Single-residue swaps in an antibody Fv modelled against a Halocatena DUF192 domain

The target was a DUF192 domain-containing protein from Halocatena, possibly one domain of it: MRIVHESGQVLARDVEVADRTSIFGQHPSVMGRRSIPEAYALAVRFDDQQPRTVRTPLVFMSLDVCWVCDGIVEAMTTLRPLVGHGSAVADTVLEFPAGTLDDNGVTTDDRIELRTPV

The starting binder was an antibody Fv: VH: QVQLVQSGGEVKKPGASVKVSCKASGYTTTLRIVSWVRQAPGQGLEWMGWINAVYSETKYAQKVQGRVSMTIDTHTSTANMELRSLRSDDTAVYYCAKDNPYPQGGQIHAAISVWGQGTTVTVSS VL: DVVMTQSPLSLPVTLGQPASISCRSSQSLLYDDGTNYLSWFQQRPGQSPRRLIYKASKRQSGVPDRFSGSGSGTDFTLKISRVEAEDVGVYYCMQNFQAPHTFGGGTKVEIK

The two are predicted to dock like this:
């Protein structure tokens, strides 16, 4: 699975998909780590569009976070380690290594797509 | 791409009201925060206010407070601004603009990213 | 209200030369998260504004890399490294640190 920006740039090639956040507003896969690979993303997918809070408990690196509604970037930010939090309406929350969004020129209202391999 | 398409220009007399509509098109996006900005002929940009549909909240610039109403119909992705008791100094191009929420510290810091094409309102006797 | 002051008001430039526009706020736009809530907009003649820069230094998607923003707190700068004919227009800074959001008075860039 890949995350692809409307420019054709690939934002992530190693995508872990989760169907809910669990522990205190974060998924365990990014907890207890000091880094995540450049090509990695966590995609948390929900059934509806509601405010979605992301926190960084036990996350020891900055994360780029993207709140997505119907494939369109609603909000984005970089969360600080440990004490970061952010919330926006989303049906999908994407978490990347810090710098991913800026390095690829991603901004709000851009289209982002989760593509399965052929 | 998200596009904001505004209603056509209008000529009004002092004391009348005007309603400017703003519809999102292209990629379907839910309008949650819309700002309104106006520009008098030969002048700079003046923020009029915003509406936050998530919490049904409005904030208006003091100069237009009491004369302006802003609404969003999220089903039709259409924002409306009504300015009442028009004066000649209300002659301007009126822009709608989509604000995007900032995830930290609430939605006050949303930045204007997409602008409508503008609607010319002329108030003359 | 936060007062935004731009200088210069008029900026005639030679094609291919750099241009620099200053924006000063009456209070700090630096928030507790380390972000400066300042945007730059370009308005070409007869067109609606478009965003060039947000968060003081972040370039909007599709904006050429000859545009750059810098600064923090109360002093901000927009630079055009090599002015092109299409860069003619009025440039506005705007603070989105607090409501009401407020604009600078504008800087008219023109080719001399």
């Amino acid at each position: 699975m890949r995350i692809v920006h409307e420019s054709g740039q690939v934002l992530a090639r190693d995508v872990e998909v989760a169907d809910r956040t669990s522990i205190f507003g974060q998924h365990p896969s990014v907890m207890g780590r000091r880094s995540i690979p450049e090509a990695y993303a966590l995609a948390v997918r929900f059934d509806d569009q509601q405010p979605r809070t992301v926190r960084t408990p036990l996350v020891f690196m900055s994360l780029d976070v993207c709140w997505v509604c119907d494939g369109i970037v609603e909000a984005m930010t970089t969360l600080r380690p440990l004490v970061g939090h952010g919330s926006a309406v989303a049906d999908t929350v994407l978490e990347f290594p810090a710098g991913t969004l800026d390095d690829n020129g991603v901004t709000t209202d851009d289209r982002i797509e989760l593509r399965t391999p052929v | 791409q998200v596009q904001l398409v505004q209603s056509g220009g209008e000529v009004k007399k002092p004391g009348a009201s005007v309603k400017v509509s703003c519809k999102a098109s292209g990629y379907t996006t839910t309008l949650r925060i819309v700002s309104w900005v106006r520009q008098a002929p030969g002048q700079g940009l003046e923020w009029m206010g915003w509406i936050n549909a998530v919490y049904s909240e409005t904030k208006y610039a003091q100069k237009v407070q009491g004369r302006v109403s802003m609404t969003i119909d999220t089903h039709t992705s259409t924002a409306n601004m009504e300015l009442r008791s028009l004066r000649s100094d209300d002659t301007a191009v009126y822009y709608c603009a989509k604000d995007n929420p900032y995830p930290q510290g609430g939605q006050i810091h949303a930045a204007i990213s997409v602008w409508g094409q503008g609607t010319t309102v002329t108030v003359s006797s | 209200d936060v007062v935004m002051t731009q200088s210069p008001l008029s900026l005639p430039v030679t094609l291919g030369q750099p241009a620099s526009i200053s924006c000063r706020s009456s209070q700090s736009l630096l928030y507790d998260d380390g972000t400066n809530y300042l945007s730059w907009f370009q308005q070409r003649p007869g067109q609606s504004p478009r965003r060039l820069i947000y968060k003081a230094s972040k370039r909007q998607s599709g904006v050429p890399d000859r545009f750059s923003g810098s600064g923090s707190g109360t002093d901000f700068t927009l630079k055009i490294s090599r002015v092109e004919a299409e860069d003619v227009g009025v440039y506005y800074c705007m603070q989105n640190f607090q409501a009401p959001h407020t604009f600078g008075g504008g800087t008219k860039v023109e080719i001399k």

The site lay mainly on the target's strands around E74, T77 and V89, the T107 to D109 stretch, and helical D102. Binder residues carry the prefix H: (heavy) or L: (light), target residues carry none, and numbering is sequential along each chain. All structures and binding outcomes were computed, and none was measured. Each design was compared with the working design, the best up to that point.

The first design carried H:T29K in CDR-H1, where threonine only grazed I72. Binding was predicted to weaken, and the swap was dropped. Lysine lay against I72 and formed a salt bridge with E74. That carboxylate was already paired with H:R32, so a second cation may have offered little in return for shedding water.

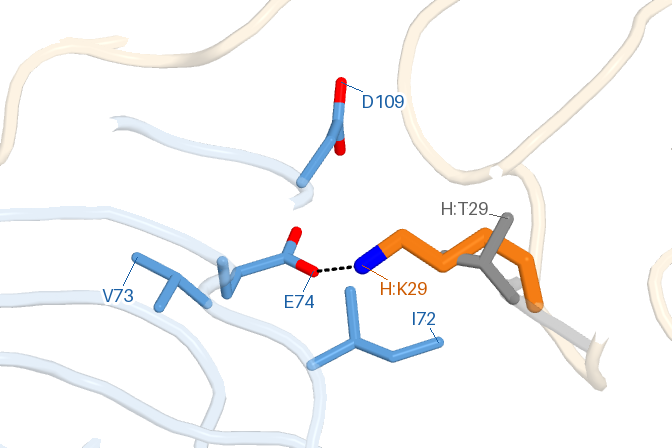
H:T29K with target I72, V73, E74 and D109, showing the old side chain in gray, the new one in orange and the target in blue. The close-ups each come from a single predicted structure, whose polar contacts are dashed; the text counts only contacts that most of the models share.

H:Y27D replaced a CDR-H1 tyrosine that rested on I72 and R111. The swap was predicted to be neutral and was not kept. Aspartate formed a salt bridge with R111, while elsewhere H:N100 lost its hydrogen bond to D109 and H:Q104 gained one to the T78 backbone. The ion pair may have roughly repaid the lost ring packing.

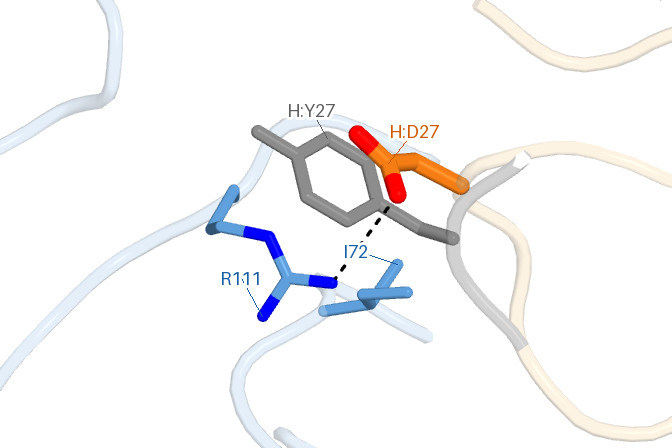
H:Y27D with target I72 and R111.

H:Y102K altered a CDR-H3 tyrosine that touched T77 only lightly. Predicted binding deteriorated, and tyrosine stayed. Lysine merely brushed S87, and nearby H:Q104 lost its hydrogen bond to T77 and its packing on L79. The ring therefore seemed to matter by positioning the loop.

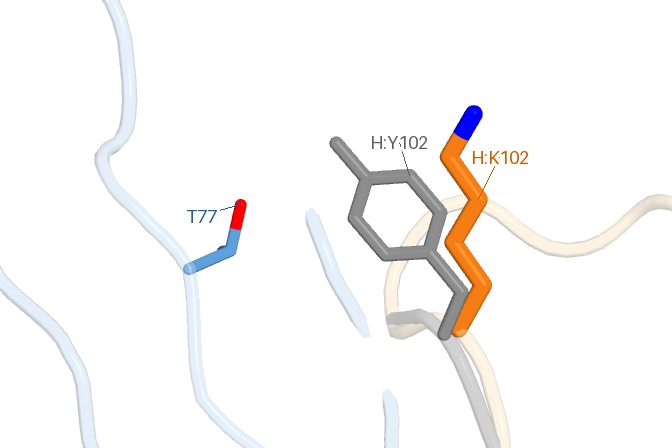
H:Y102K with target T77.

H:Y27R put a positive charge in place of the ring lying on I72 and R111. The modelled binder was no more or less sticky, so the working design stood. Arginine packed against I72, paired with E6 and hydrogen-bonded to the D109 backbone, but sat near the like charge of R111, and the bond from H:N100 to D109 was lost. Gains and costs appeared to cancel at a position that tolerated either charge.

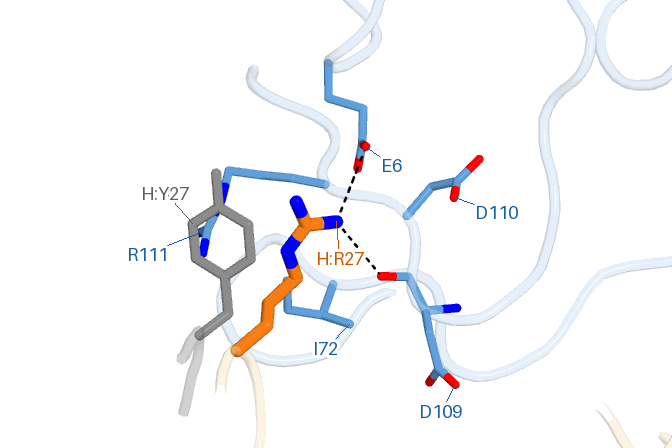
H:Y27R with target E6, I72, D109, D110 and R111.

H:R32M removed a CDR-H1 arginine that hydrogen-bonded to Q49, formed a salt bridge with E74 and leaned on V89. This left a far weaker predicted binder, which was discarded. The complex could not be modelled with confidence, so no new contacts could be assigned. Methionine may have been too slender and flexible to make up in packing for the polar contacts it gave up.

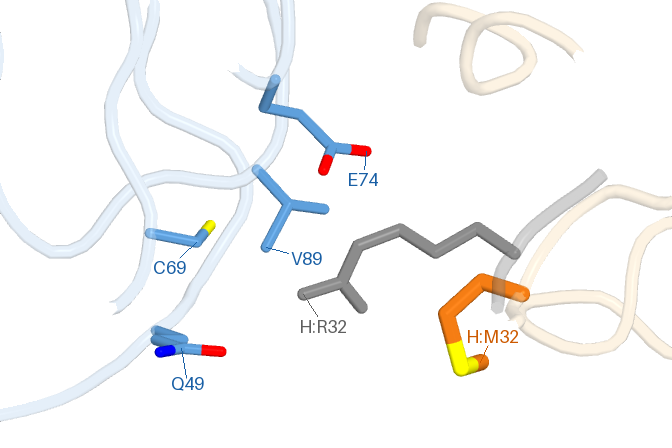
H:R32M laid onto the earlier design's pose, with target Q49, C69, E74 and V89.

L:Y37F removed the hydroxyl from a CDR-L1 tyrosine that had no consistent contact with the target. Computed engagement improved, and this became the working design. Phenylalanine made no lasting contact either, and the bond from H:N100 to D109 was lost. The contacts did not explain the gain.

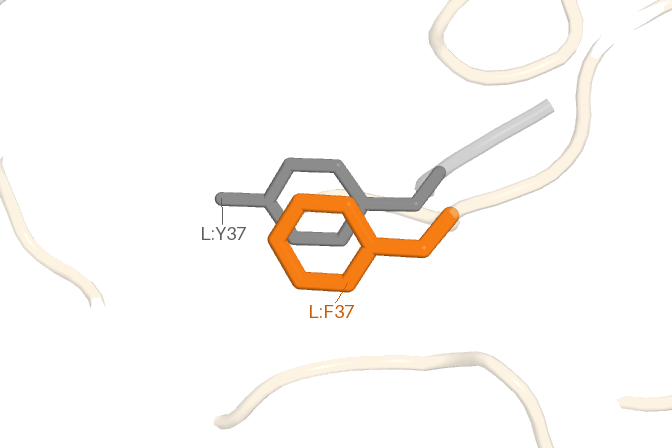
L:Y37F, with no target residue close enough to be drawn.

H:R32K kept the positive charge at the position that engaged Q49, E74 and V89. Binding was expected to become much weaker, and the swap was rejected. Lysine retained the E74 salt bridge and the V89 packing but not the bond to Q49. Despite some new packing elsewhere, H:T29 lost contacts it had in the working design with I72 and E74, and H:V54 came off V89. Charge alone was apparently insufficient, suggesting that arginine's broad, flat end group or its reach to Q49 mattered.

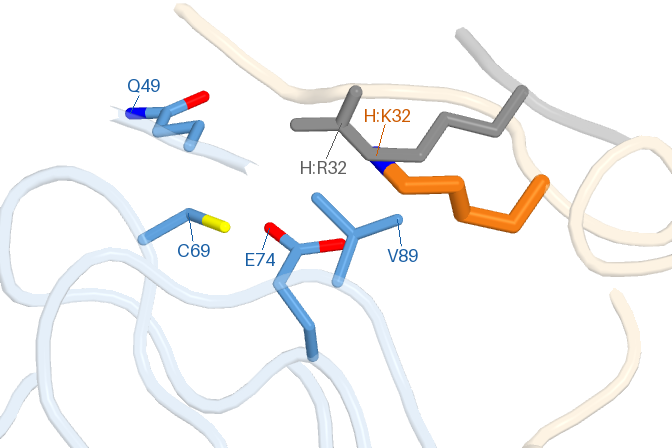
H:R32K with target Q49, C69, E74 and V89.

H:P103L changed a CDR-H3 proline that nestled against W67, A75, T77 and G86 and shared a backbone hydrogen bond with S87. The predicted effect was strongly unfavorable, and proline was retained. Leucine kept the backbone bond but packed only against S87. H:Y102 took over contacts with W67, T77 and G86, while H:Q104 lost T77 and L79. The compact, rigid proline probably both fitted this surface and held the loop in register.

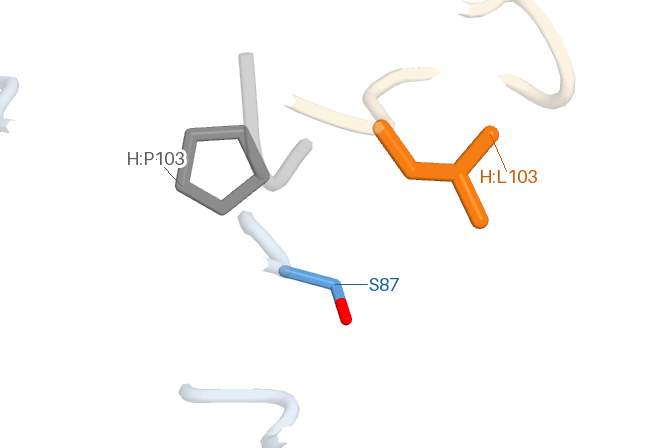
H:P103L with target S87, the old binder laid onto the new pose.

H:R32F substituted an aromatic ring for the arginine contacting Q49, E74 and V89. Predicted binding improved, and the swap joined L:Y37F in the working design. Phenylalanine packed against Q49, C69 and V89, and H:K98 took up a salt bridge with E74. H:V54 gained contact with P51 and H:N100 regained its bond to D109, although H:T29 lost its packing on I72 and its bond to E74. Taken with methionine and lysine, this suggested that the position favored a broad, flat side chain and did not need a charge.

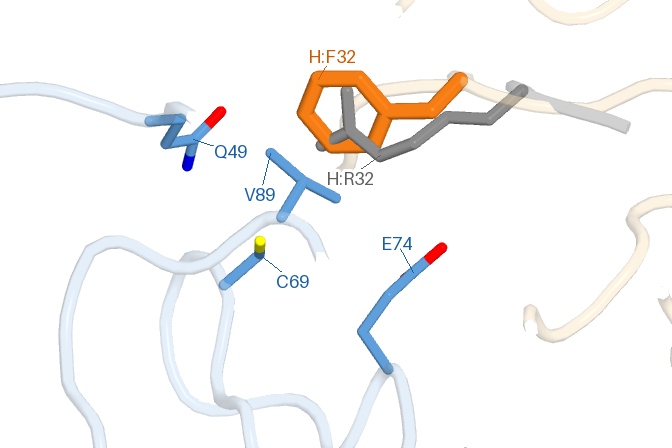
H:R32F with target Q49, C69, E74 and V89.

H:N100K lengthened a CDR-H3 residue that hydrogen-bonded to T108 and D109 and packed against T108. The modelled binder became far less sticky, and the swap was set aside. Lysine formed salt bridges with E74 and D109 and a hydrogen bond to the V73 backbone, but left T108. Hydrogen bonds from L:Y54 to the T108 backbone and from L:Q60 and L:S61 to T107 also disappeared. Since H:K98 already served both carboxylates, the extra cation probably added little while disturbing the light chain's hold.

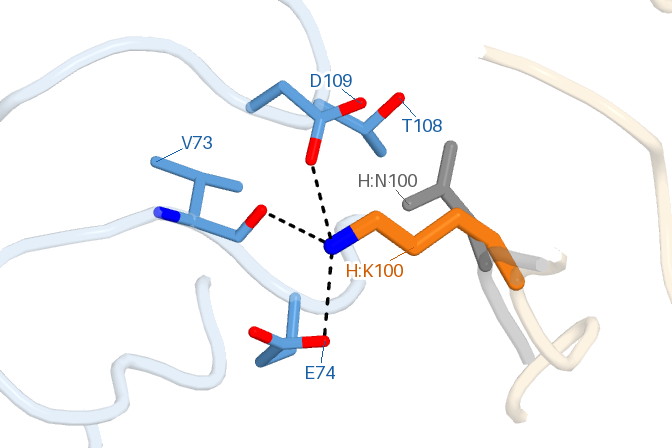
H:N100K with target V73, E74, T108 and D109.

H:F32W enlarged the ring that lay on Q49, C69 and V89. The result was a stronger predicted binder, which became the working design. Tryptophan packed against Q49 and V89, no longer against C69, and hydrogen-bonded to Q49. The indole plausibly combined phenylalanine's flat surface with a hydrogen bond like the one arginine had supplied.

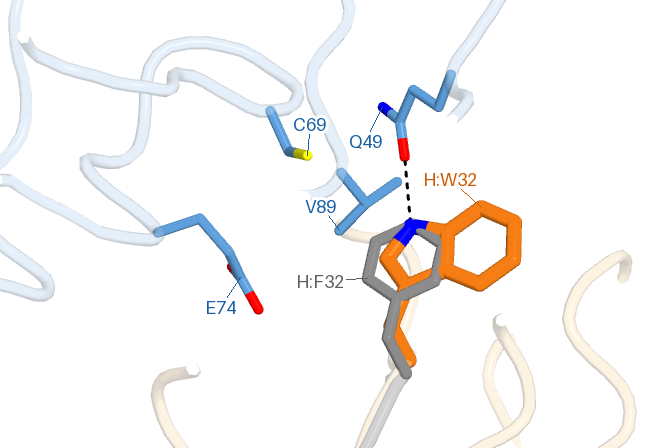
H:F32W with target Q49, C69, E74 and V89.

H:T29P replaced a threonine that by then only skimmed D70 and I72. Computed engagement was comparable, and the swap was not adopted. Proline settled against I72. Because lysine had also packed there without benefit, closer contact with I72 from this position seemed to be worth little.

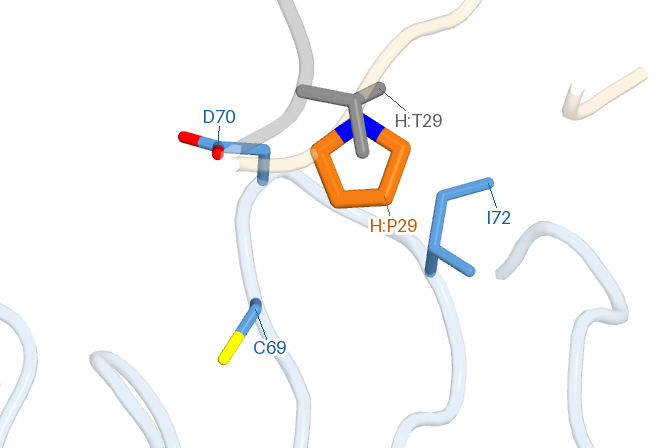
H:T29P with target C69, D70 and I72.

H:T28P changed the adjacent CDR-H1 threonine, which had marginal contact with D70. Predicted binding was neither stronger nor weaker, and threonine remained. Proline touched D70 just as lightly, while H:Y27 gained packing on I72 and L:S61 a hydrogen bond to the G105 backbone. The position was probably too peripheral to matter much.

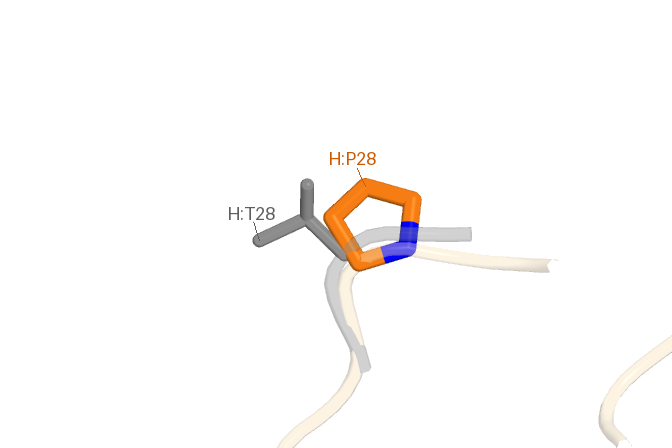
H:T28P, with no target residue near enough to be drawn.

L:Y54E replaced a framework tyrosine that packed against T107 and hydrogen-bonded to the T108 backbone. The predicted effect was neutral, and the working design was unchanged. Glutamate scarcely reached T108, and L:Q60 traded its hydrogen bonds to T107 and T108 for packing on T107. L:R51 gained a bond to the T108 backbone, which may have helped to compensate.

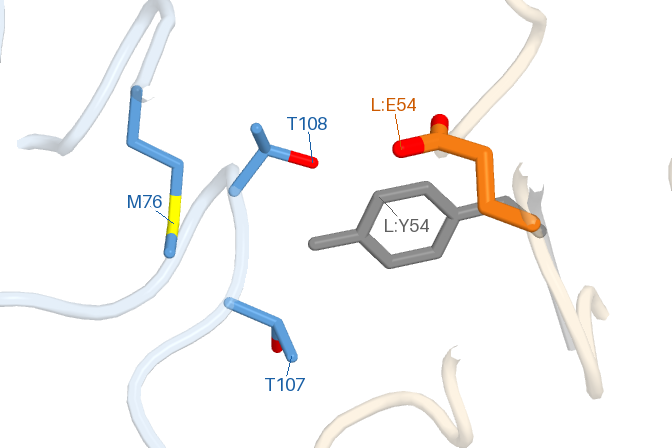
L:Y54E with target M76, T107 and T108.

The best design overall carried H:R32W/L:Y37F, had a confidently modelled interface, and was predicted to bind far better than the start: VH: QVQLVQSGGEVKKPGASVKVSCKASGYTTTLWIVSWVRQAPGQGLEWMGWINAVYSETKYAQKVQGRVSMTIDTHTSTANMELRSLRSDDTAVYYCAKDNPYPQGGQIHAAISVWGQGTTVTVSS VL: DVVMTQSPLSLPVTLGQPASISCRSSQSLLYDDGTNFLSWFQQRPGQSPRRLIYKASKRQSGVPDRFSGSGSGTDFTLKISRVEAEDVGVYYCMQNFQAPHTFGGGTKVEIK

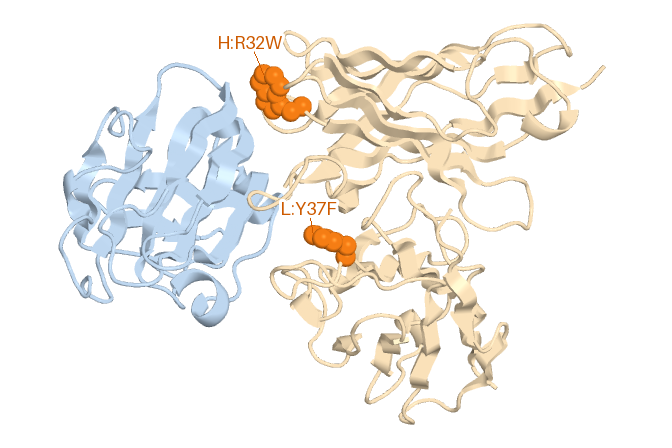
The whole final complex, with the target in pale blue, the binder in pale orange and side chains that differ from the start as orange spheres.

For this target, the predictions favored a broad, flat side chain at position 32 of the heavy chain, against Q49 and V89, ideally tryptophan with its hydrogen bond to Q49. In CDR-H3 they favored compact H:P103 against W67, A75, T77 and G86, aromatic H:Y102 apparently holding H:Q104 on T77 and L79, and short, polar H:N100 at T108. H:K98 paired with E74 and D109, and the light chain contacted T107, T108 and D102, although L:Y54 was replaceable. L:Y37F was favored for unexplained reasons, while H:Y27, H:T28 and H:T29 offered no gain. The predictions argued against methionine or lysine in place of H:W32, against replacing H:P103 with leucine or H:Y102 with lysine, and against extra lysines near E74, whose new salt bridges came with weaker modelled binding.